# Fitting a minibinder to a DinB-like protein

How does a small protein hold on to a surface that is greasy in one place and positively charged in another? This site, on a DinB-like domain-containing protein from Armatimonas, combines nonpolar side chains, a loop with backbone available for hydrogen bonding, and several arginines. All structures here are computed rather than measured, and so is every effect, which reflects how a structure prediction model rates the interface.

Target sequence: MTRQQRHWQAIEQQKTEVLRRLEALTPTQAQQGDWSAAQVAYHLMRAEELLPAPPDGSSTRRKPVFYVGCALLRAAVSIPSKAREEPRGDLPLSELKARWAASRETLQATLATAAPGERVAQHPVFGALDAESYLRMLEAHLTYHLKRWPA

Starting binder, 65 residues: LRIVRARLPAEVYEKPDGSLWIRIKLPDGEVLAEGDMKDHSTPEQIAEGKRLGYAYLEVDVEVDN

Predicted complex (target, then binder):
Amino acid sequence: MTRQQRHWQAIEQQKTEVLRRLEALTPTQAQQGDWSAAQVAYHLMRAEELLPAPPDGSSTRRKPVFYVGCALLRAAVSIPSKAREEPRGDLPLSELKARWAASRETLQATLATAAPGERVAQHPVFGALDAESYLRMLEAHLTYHLKRWPA
Amino acid sequence: LRIVRARLPAEVYEKPDGSLWIRIKLPDGEVLAEGDMKDHSTPEQIAEGKRLGYAYLEVDVEVDN
């Protein structure tokens, strides 16, 4: 199994777990903490809608900050300002599921045609990311929010 | 794939609620990351960080080669 395939499997499992947790919450439980569980799920789904950049032949090179940033996310250390300044909202669960599935289908199609090292996403901190880097970043980001999930 | 244990220098600061936090800055001064020390540090490390104004955050970093 390639690194890219391993990261893909991980984010599929993590998306399933986010949706499972969201579906299991009562309305009272969903309102604990700074962000409700619904707002966290919306944020995760929206990142996946906003970060992709269509492949255009551009090449990418990982910045040193990418490695440290992913490690910090996995250790549940906050990366500030990006989360605070993004619009936040929530959706009915069925709409969230549909939009997240559509985004994942589009990503899967992109991954099937992207050349090695070709940009598939643009991150405000990490810059241009190829397929493997983007999936690794998504896994780290999902890991962060799963570890810090609102009670 | 290798995992390397890194020690990242971090500034220690106190939030208005009295909690002690770390922050890691990029060379240009932008804050890369921050967190509550209670989530990452022993009581001894927190006391030392408060006294010094800095601490080290240990993280596992995946490197490609």

At the start, the binder's strands lay nonpolar residues against target Val65, Tyr67, Ala71 and Leu72, and its third strand pairs with the backbone of target Ser78. Binder Asp39 forms a salt bridge with target Arg148, and binder Asp64 with target Arg3 and Arg62. Each candidate makes one swap in the running best, and the swap is kept only if predicted binding improves.

## The target's loop and arginines

Problem: Binder His40, in a loop, rests against target Val77. What follows from changing histidine 40 to lysine?

Solution: Computed binding goes down. The candidate cannot be placed on the target with confidence, so we can only suppose that a flexible, charged chain suits valine less well than a flat ring does.

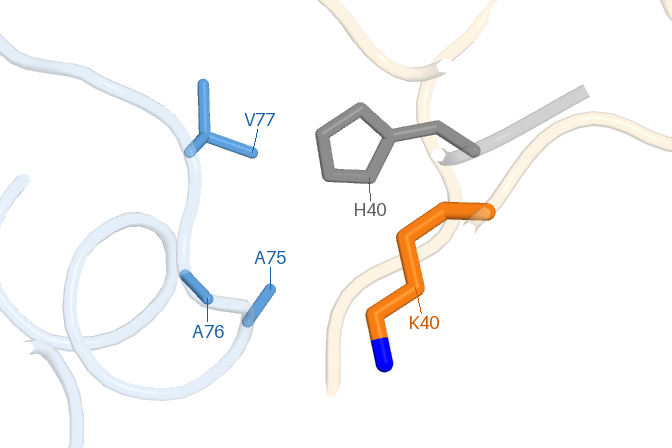
Histidine 40 to lysine, with the old side chain gray, the new one orange, and target Ala75, Ala76 and Val77 blue. Only one of the repeated predictions is pictured each time, with dashes for its possible hydrogen bonds; only those that persist from model to model count as bonds in the text.

Problem: Binder Asp39 pairs with target Arg148. Does lengthening it, aspartate 39 to glutamate, matter?

Solution: Predicted binding is essentially unchanged, and aspartate stays. Glutamate makes the same salt bridge, which suggests that this loop contact tolerates either length of acid.

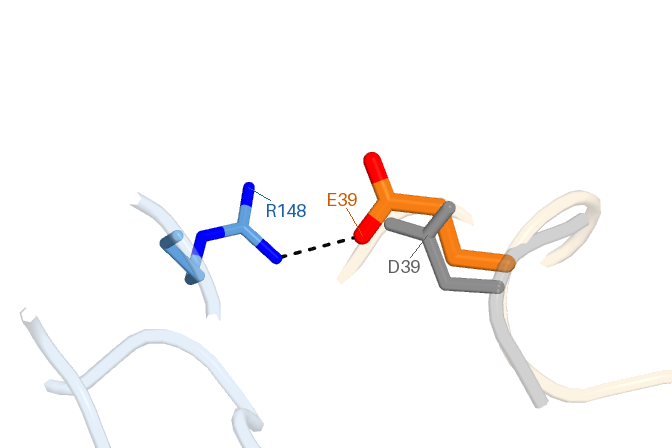
Aspartate 39 to glutamate, beside target Arg148.

Problem: Binder Ala33, in the third strand, grazes target Leu72 and the loop from Val77 to Pro80. What about alanine 33 to proline?

Solution: The swap is predicted to destabilize the complex, and no reliable pose emerges. Proline lacks an amide hydrogen and restricts the backbone, so it may distort the strand that meets the target's loop.

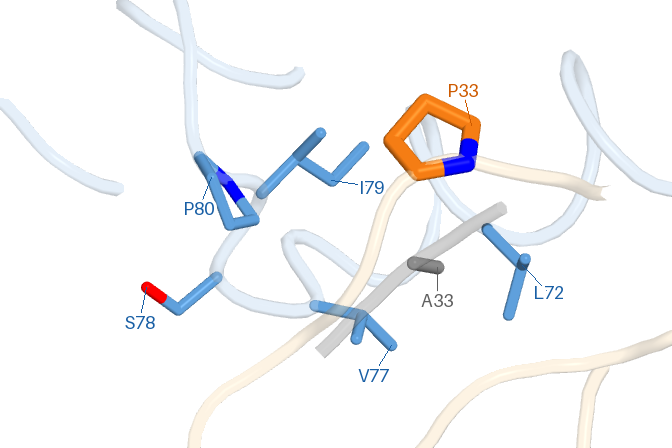
Alanine 33 to proline, with target Leu72, Val77, Ser78, Ile79 and Pro80.

Problem: Binder Leu1 lies against target Arg3. How does leucine 1 to lysine fare?

Solution: Predicted affinity falls. The binder's placement becomes uncertain, and repulsion between the added positive charge and the target's arginines is a plausible cause.

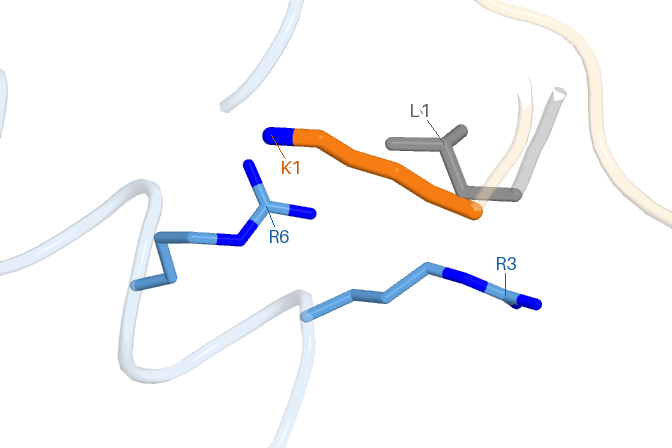
Leucine 1 to lysine, near target Arg3 and Arg6.

Problem: Binder Glu34 shares a backbone hydrogen bond with target Ser78 and leans on Pro80. What do we expect from glutamate 34 to valine?

Solution: Computed binding goes up sharply, and this candidate becomes the running best. Val34 keeps both contacts and adds another hydrogen bond from its backbone to target Ser78. Valine favors strand geometry and is probably a better neighbor for the nonpolar proline ring.

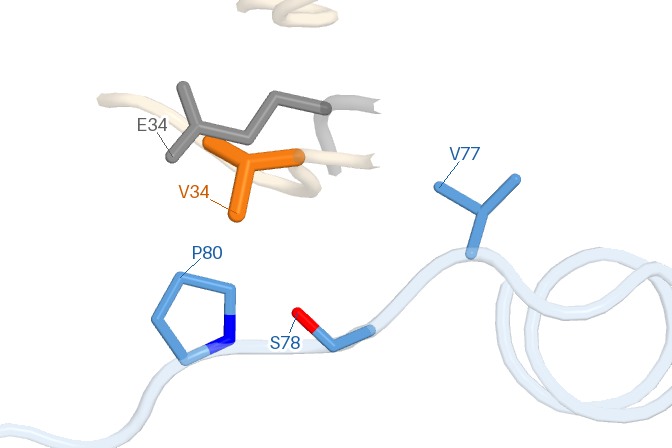
Glutamate 34 to valine, with target Val77, Ser78 and Pro80.

Problem: Next door, binder Gly35 only brushes target Val77. What happens on changing glycine 35 to leucine?

Solution: Predicted binding is greatly reduced. There is no trustworthy pose to inspect, but leucine may be too bulky for the space beside the target's loop.

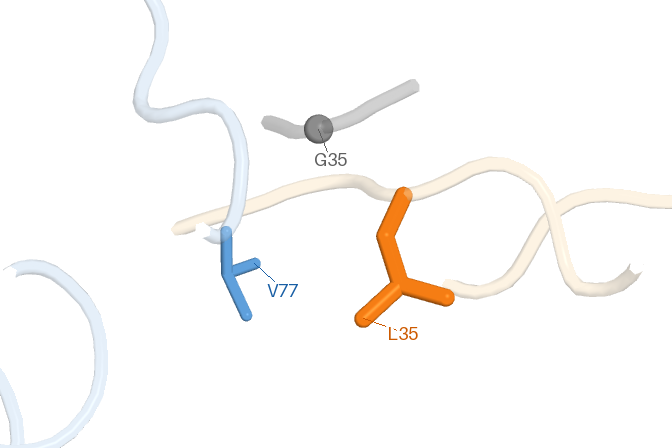
Glycine 35 to leucine, beside target Val77.

## A binder loop at the rim

Problem: Binder Ser41 has no steady contact with the target. What does serine 41 to tyrosine do?

Solution: Predicted affinity rises, and Tyr41 joins Val34 in the running best. The tyrosine finds no lasting partner on the target either. Meanwhile binder Ile24 loses its contact with target Leu72, and binder Val34 loses its extra hydrogen bond. The contacts do not explain this gain.

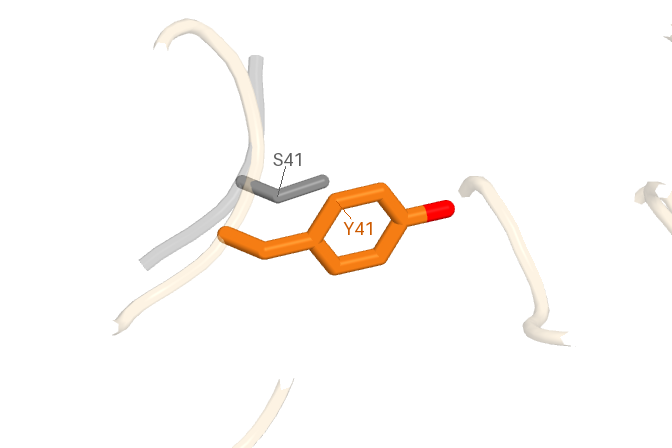
Serine 41 to tyrosine, with no target residue close enough to draw.

Problem: Binder Lys38, in the same loop, also lacks a consistent target partner. What does lysine 38 to arginine do?

Solution: This swap is expected to reduce affinity. Arginine keeps the charge and likewise makes no steady contact, leaving the cause unclear.

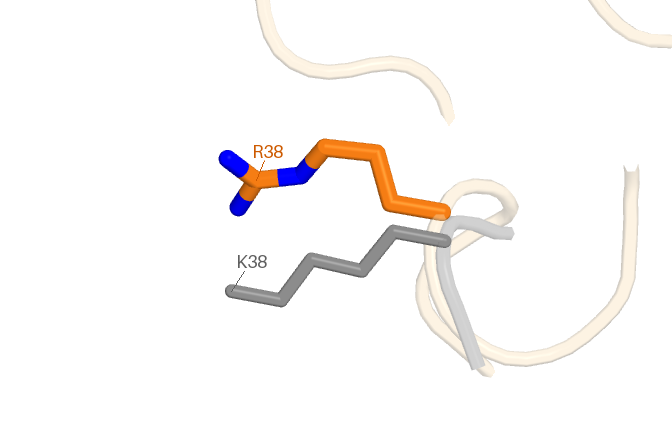
Lysine 38 to arginine, with no target residue close enough to draw.

## The binder's strands

Problem: In the fourth strand, the backbone of binder Glu62 hydrogen-bonds to target Arg136. How does glutamate 62 to tyrosine turn out?

Solution: Computed binding goes down steeply. The backbone bond survives, and binder Ile24 and Glu30 gain contacts with target Leu72 and Lys82, respectively. Losing a negative charge near the arginine may outweigh those additions.

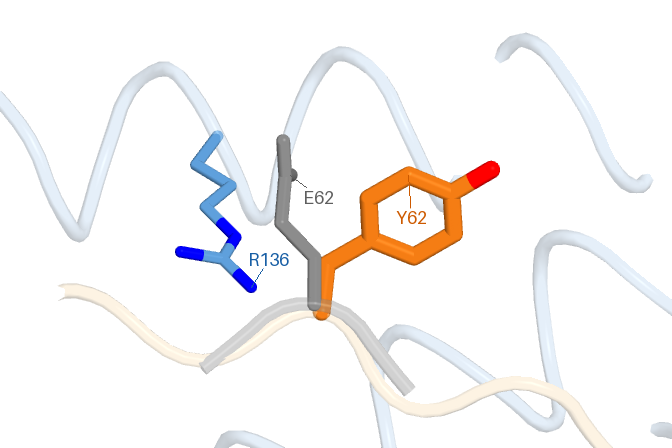
Glutamate 62 to tyrosine, beside target Arg136.

Problem: Binder Gly35 still makes only glancing contact with target Val77. What about glycine 35 to alanine?

Solution: Predicted binding is greatly improved, so Ala35 enters the running best alongside Val34 and Tyr41. Its methyl group settles against target Val77. It likely fills a gap too small for leucine, and may also steady the strand by replacing a flexible glycine.

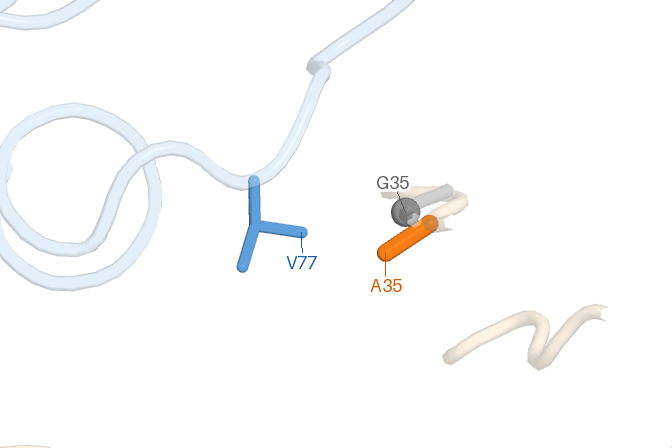
Glycine 35 to alanine, beside target Val77.

Problem: Binder Val59, in the fourth strand, sits on Ala71 of a target helix. What comes of valine 59 to alanine?

Solution: Predicted affinity falls. Alanine hardly reaches target Ala71, although binder Ile24 regains target Leu72. The two missing methyl groups probably supplied useful packing against the helix.

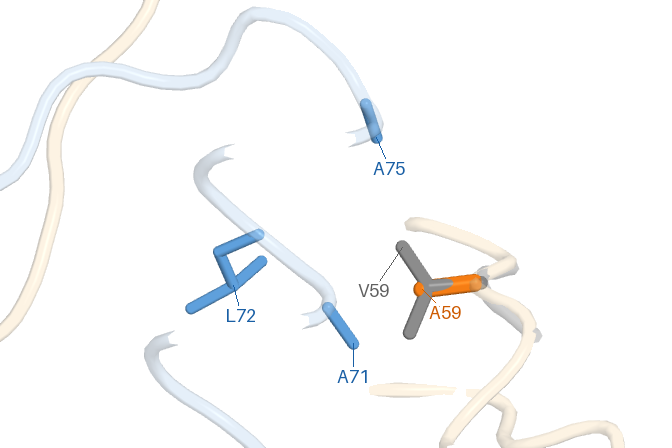
Valine 59 to alanine, with target Ala71, Leu72 and Ala75.

Problem: Binder Leu32, in the third strand, touches both target Val65 and Leu72. Does an isomer swap, leucine 32 to isoleucine, register?

Solution: It is predicted to destabilize the complex strongly. Ile32 holds target Val65 but loses Leu72, and binder Leu1 parts from target Arg3. Branching closer to the backbone apparently keeps the same atoms from spanning both partners.

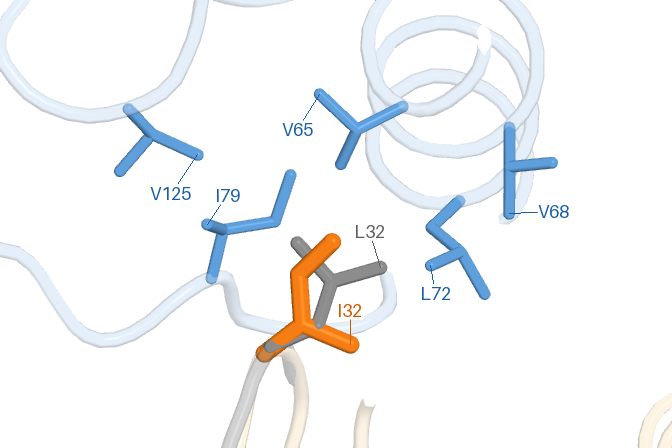
Leucine 32 to isoleucine, with target Val65, Val68, Leu72, Ile79 and Val125.

Problem: Binder Ala35 now rests on target Val77. Where does alanine 35 to histidine take us?

Solution: Computed binding goes down by a wide margin. Histidine still contacts target Val77, and binder Ile24 again meets target Leu72. Taken with the leucine candidate at position 35, this suggests that only a small side chain fits comfortably.

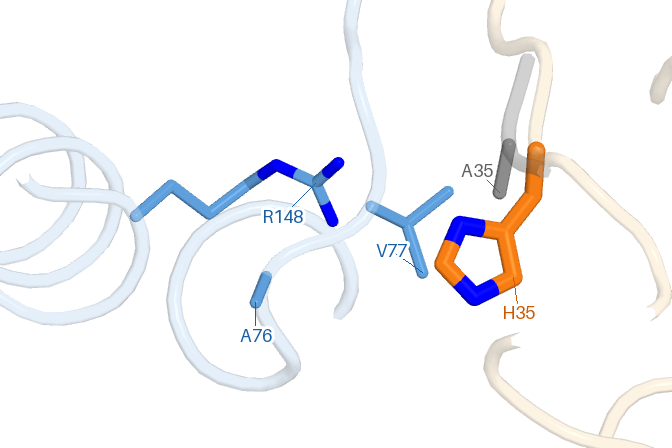
Alanine 35 to histidine, with target Ala76, Val77 and Arg148.

Problem: Binder Leu57, in the fourth strand, lightly touches target Leu72 and Val77. What is the effect of leucine 57 to threonine?

Solution: Predicted binding is reduced. Threonine makes similarly faint contacts, while binder Ile24 gains target Leu72, and binder His40 meets target Ala76 and hydrogen-bonds to its backbone. These contacts offer no clear cause, though a smaller, more polar residue may suit the greasy surroundings less well.

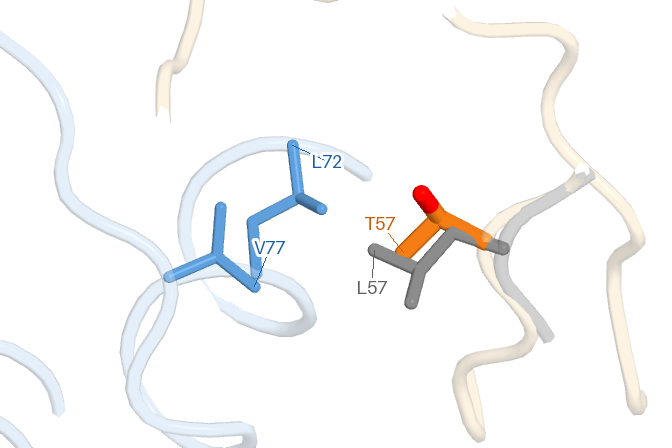
Leucine 57 to threonine, with target Leu72 and Val77.

Problem: Binder Leu32 spans target Val65 and Leu72 in the running best. What if we shorten it, leucine 32 to alanine?

Solution: Predicted affinity falls sharply. Alanine loses both partners and merely skims target Ser78, Ile79 and Pro80. Binder Leu1 also leaves target Arg3, and binder Asp64 loses its hydrogen bond to target Tyr67. As with isoleucine, leucine's reach seems to be what is missing.

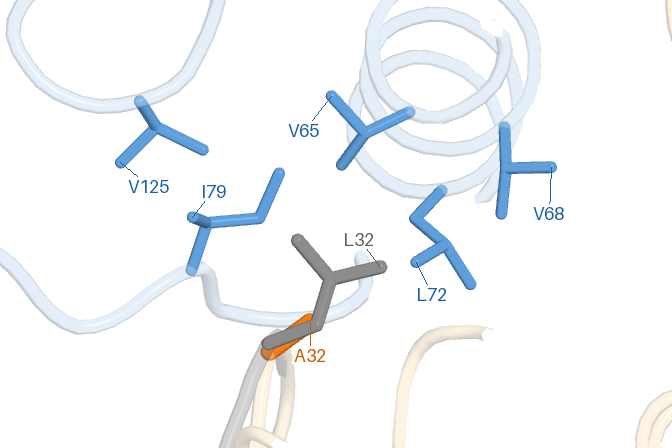
Leucine 32 to alanine, with target Val65, Val68, Leu72, Ile79 and Val125.

Problem: Binder Val59 remains against target Ala71. How does a longer side chain do, valine 59 to arginine?

Solution: The change is expected to reduce affinity. Arginine lies against target Ala75 instead, and binder Ile24 regains target Leu72. Both swaps at position 59 weaken the contact with target Ala71, which points to the value of valine's compact fit.

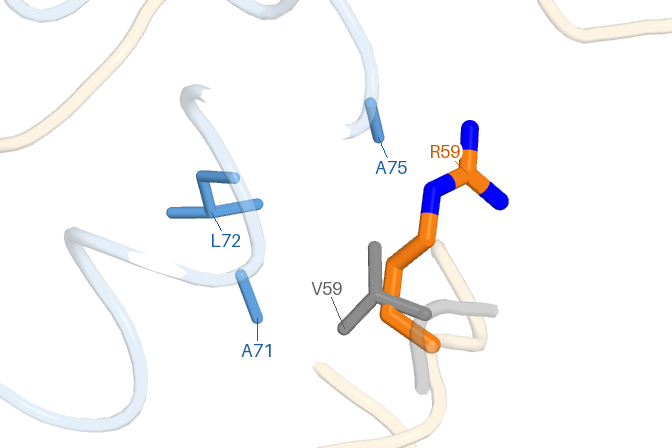
Valine 59 to arginine, with target Ala71, Leu72 and Ala75.

## The binder's amino-terminal segment

Problem: Binder Leu8, in the first strand, presses on target Leu72. What results from leucine 8 to phenylalanine?

Solution: Computed binding goes down markedly. The ring contacts target Val68 instead, and binder Val59 loses its hold on target Ala71. The larger group may shift how the strands sit on the helix.

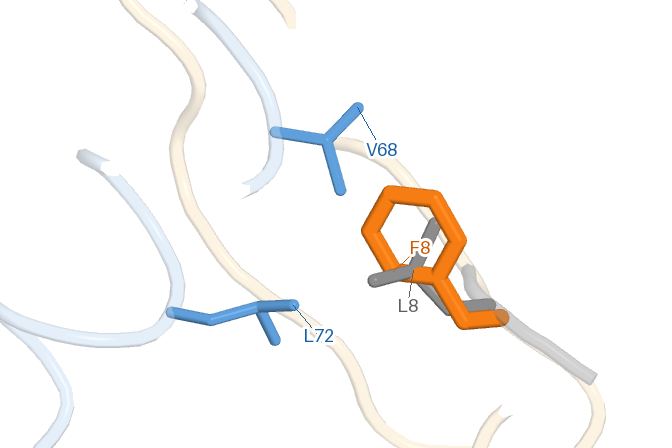
Leucine 8 to phenylalanine, with target Val68 and Leu72.

Problem: Binder Leu1 still lies along target Arg3. What does a negative charge bring, leucine 1 to glutamate?

Solution: Predicted binding is about the same, so leucine stays. Glutamate exchanges the Arg3 contact for a salt bridge with target Arg6, apparently an even trade. Together with the lysine candidate, this suggests that the spot accepts an acid more readily than a base.

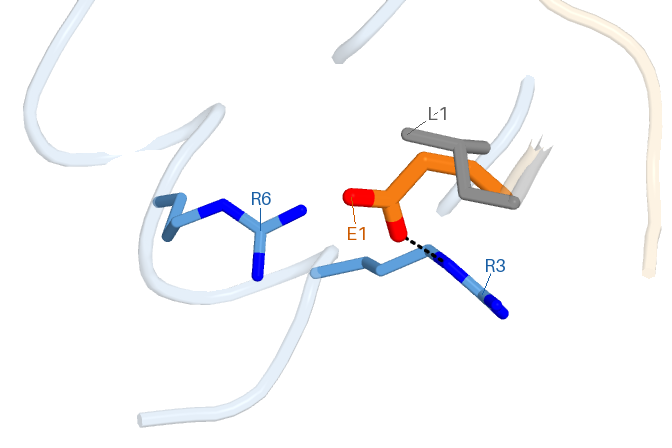
Leucine 1 to glutamate, near target Arg3 and Arg6.

## The whole interface

The best design carries three swaps: glutamate 34 to valine, glycine 35 to alanine and serine 41 to tyrosine. Its predicted binding is greatly improved over the start, and its interface is modelled with confidence.

Final sequence: LRIVRARLPAEVYEKPDGSLWIRIKLPDGEVLAVADMKDHYTPEQIAEGKRLGYAYLEVDVEVDN

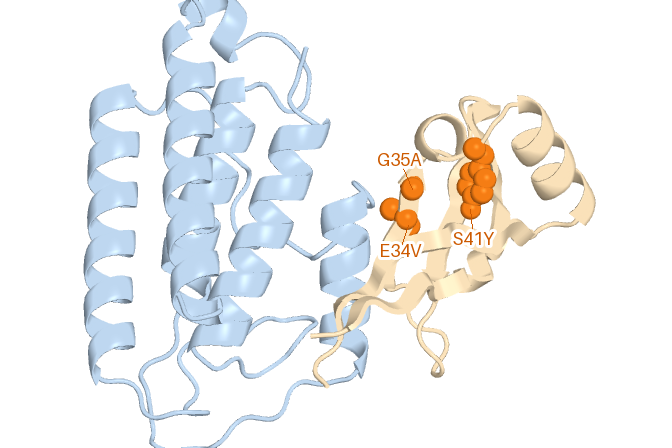
The final complex, with the target pale blue, the binder pale orange, and side chains that differ from the start as orange spheres.

What does this target want from a binder? Along its loop, the predictions favor a strand that pairs with the backbone of target Ser78, placing binder Val34 against target Pro80 and binder Ala35 against target Val77. Size appears decisive at position 35, where alanine is preferred to glycine, leucine and histidine.

On the helical patch, they favor aliphatic side chains of particular shapes: binder Leu32 across target Val65 and Leu72, binder Leu8 on target Leu72, and binder Val59 on target Ala71. Binder Val61 and Leu26 add to this packing but remain untested.

Near the arginines, they favor acids. Binder position 39 takes aspartate or glutamate opposite target Arg148, and position 62 prefers glutamate to tyrosine. The untested binder Asp64 forms salt bridges with target Arg3, Arg62 and Arg136. The predictions also favor binder Tyr41, Lys38 and Leu57, for reasons the contacts leave open.

The predictions argue against proline at binder position 33, lysine at 1 or 40, bulk at 35, and trimming, enlarging or rebranching the side chains that already fit the helix.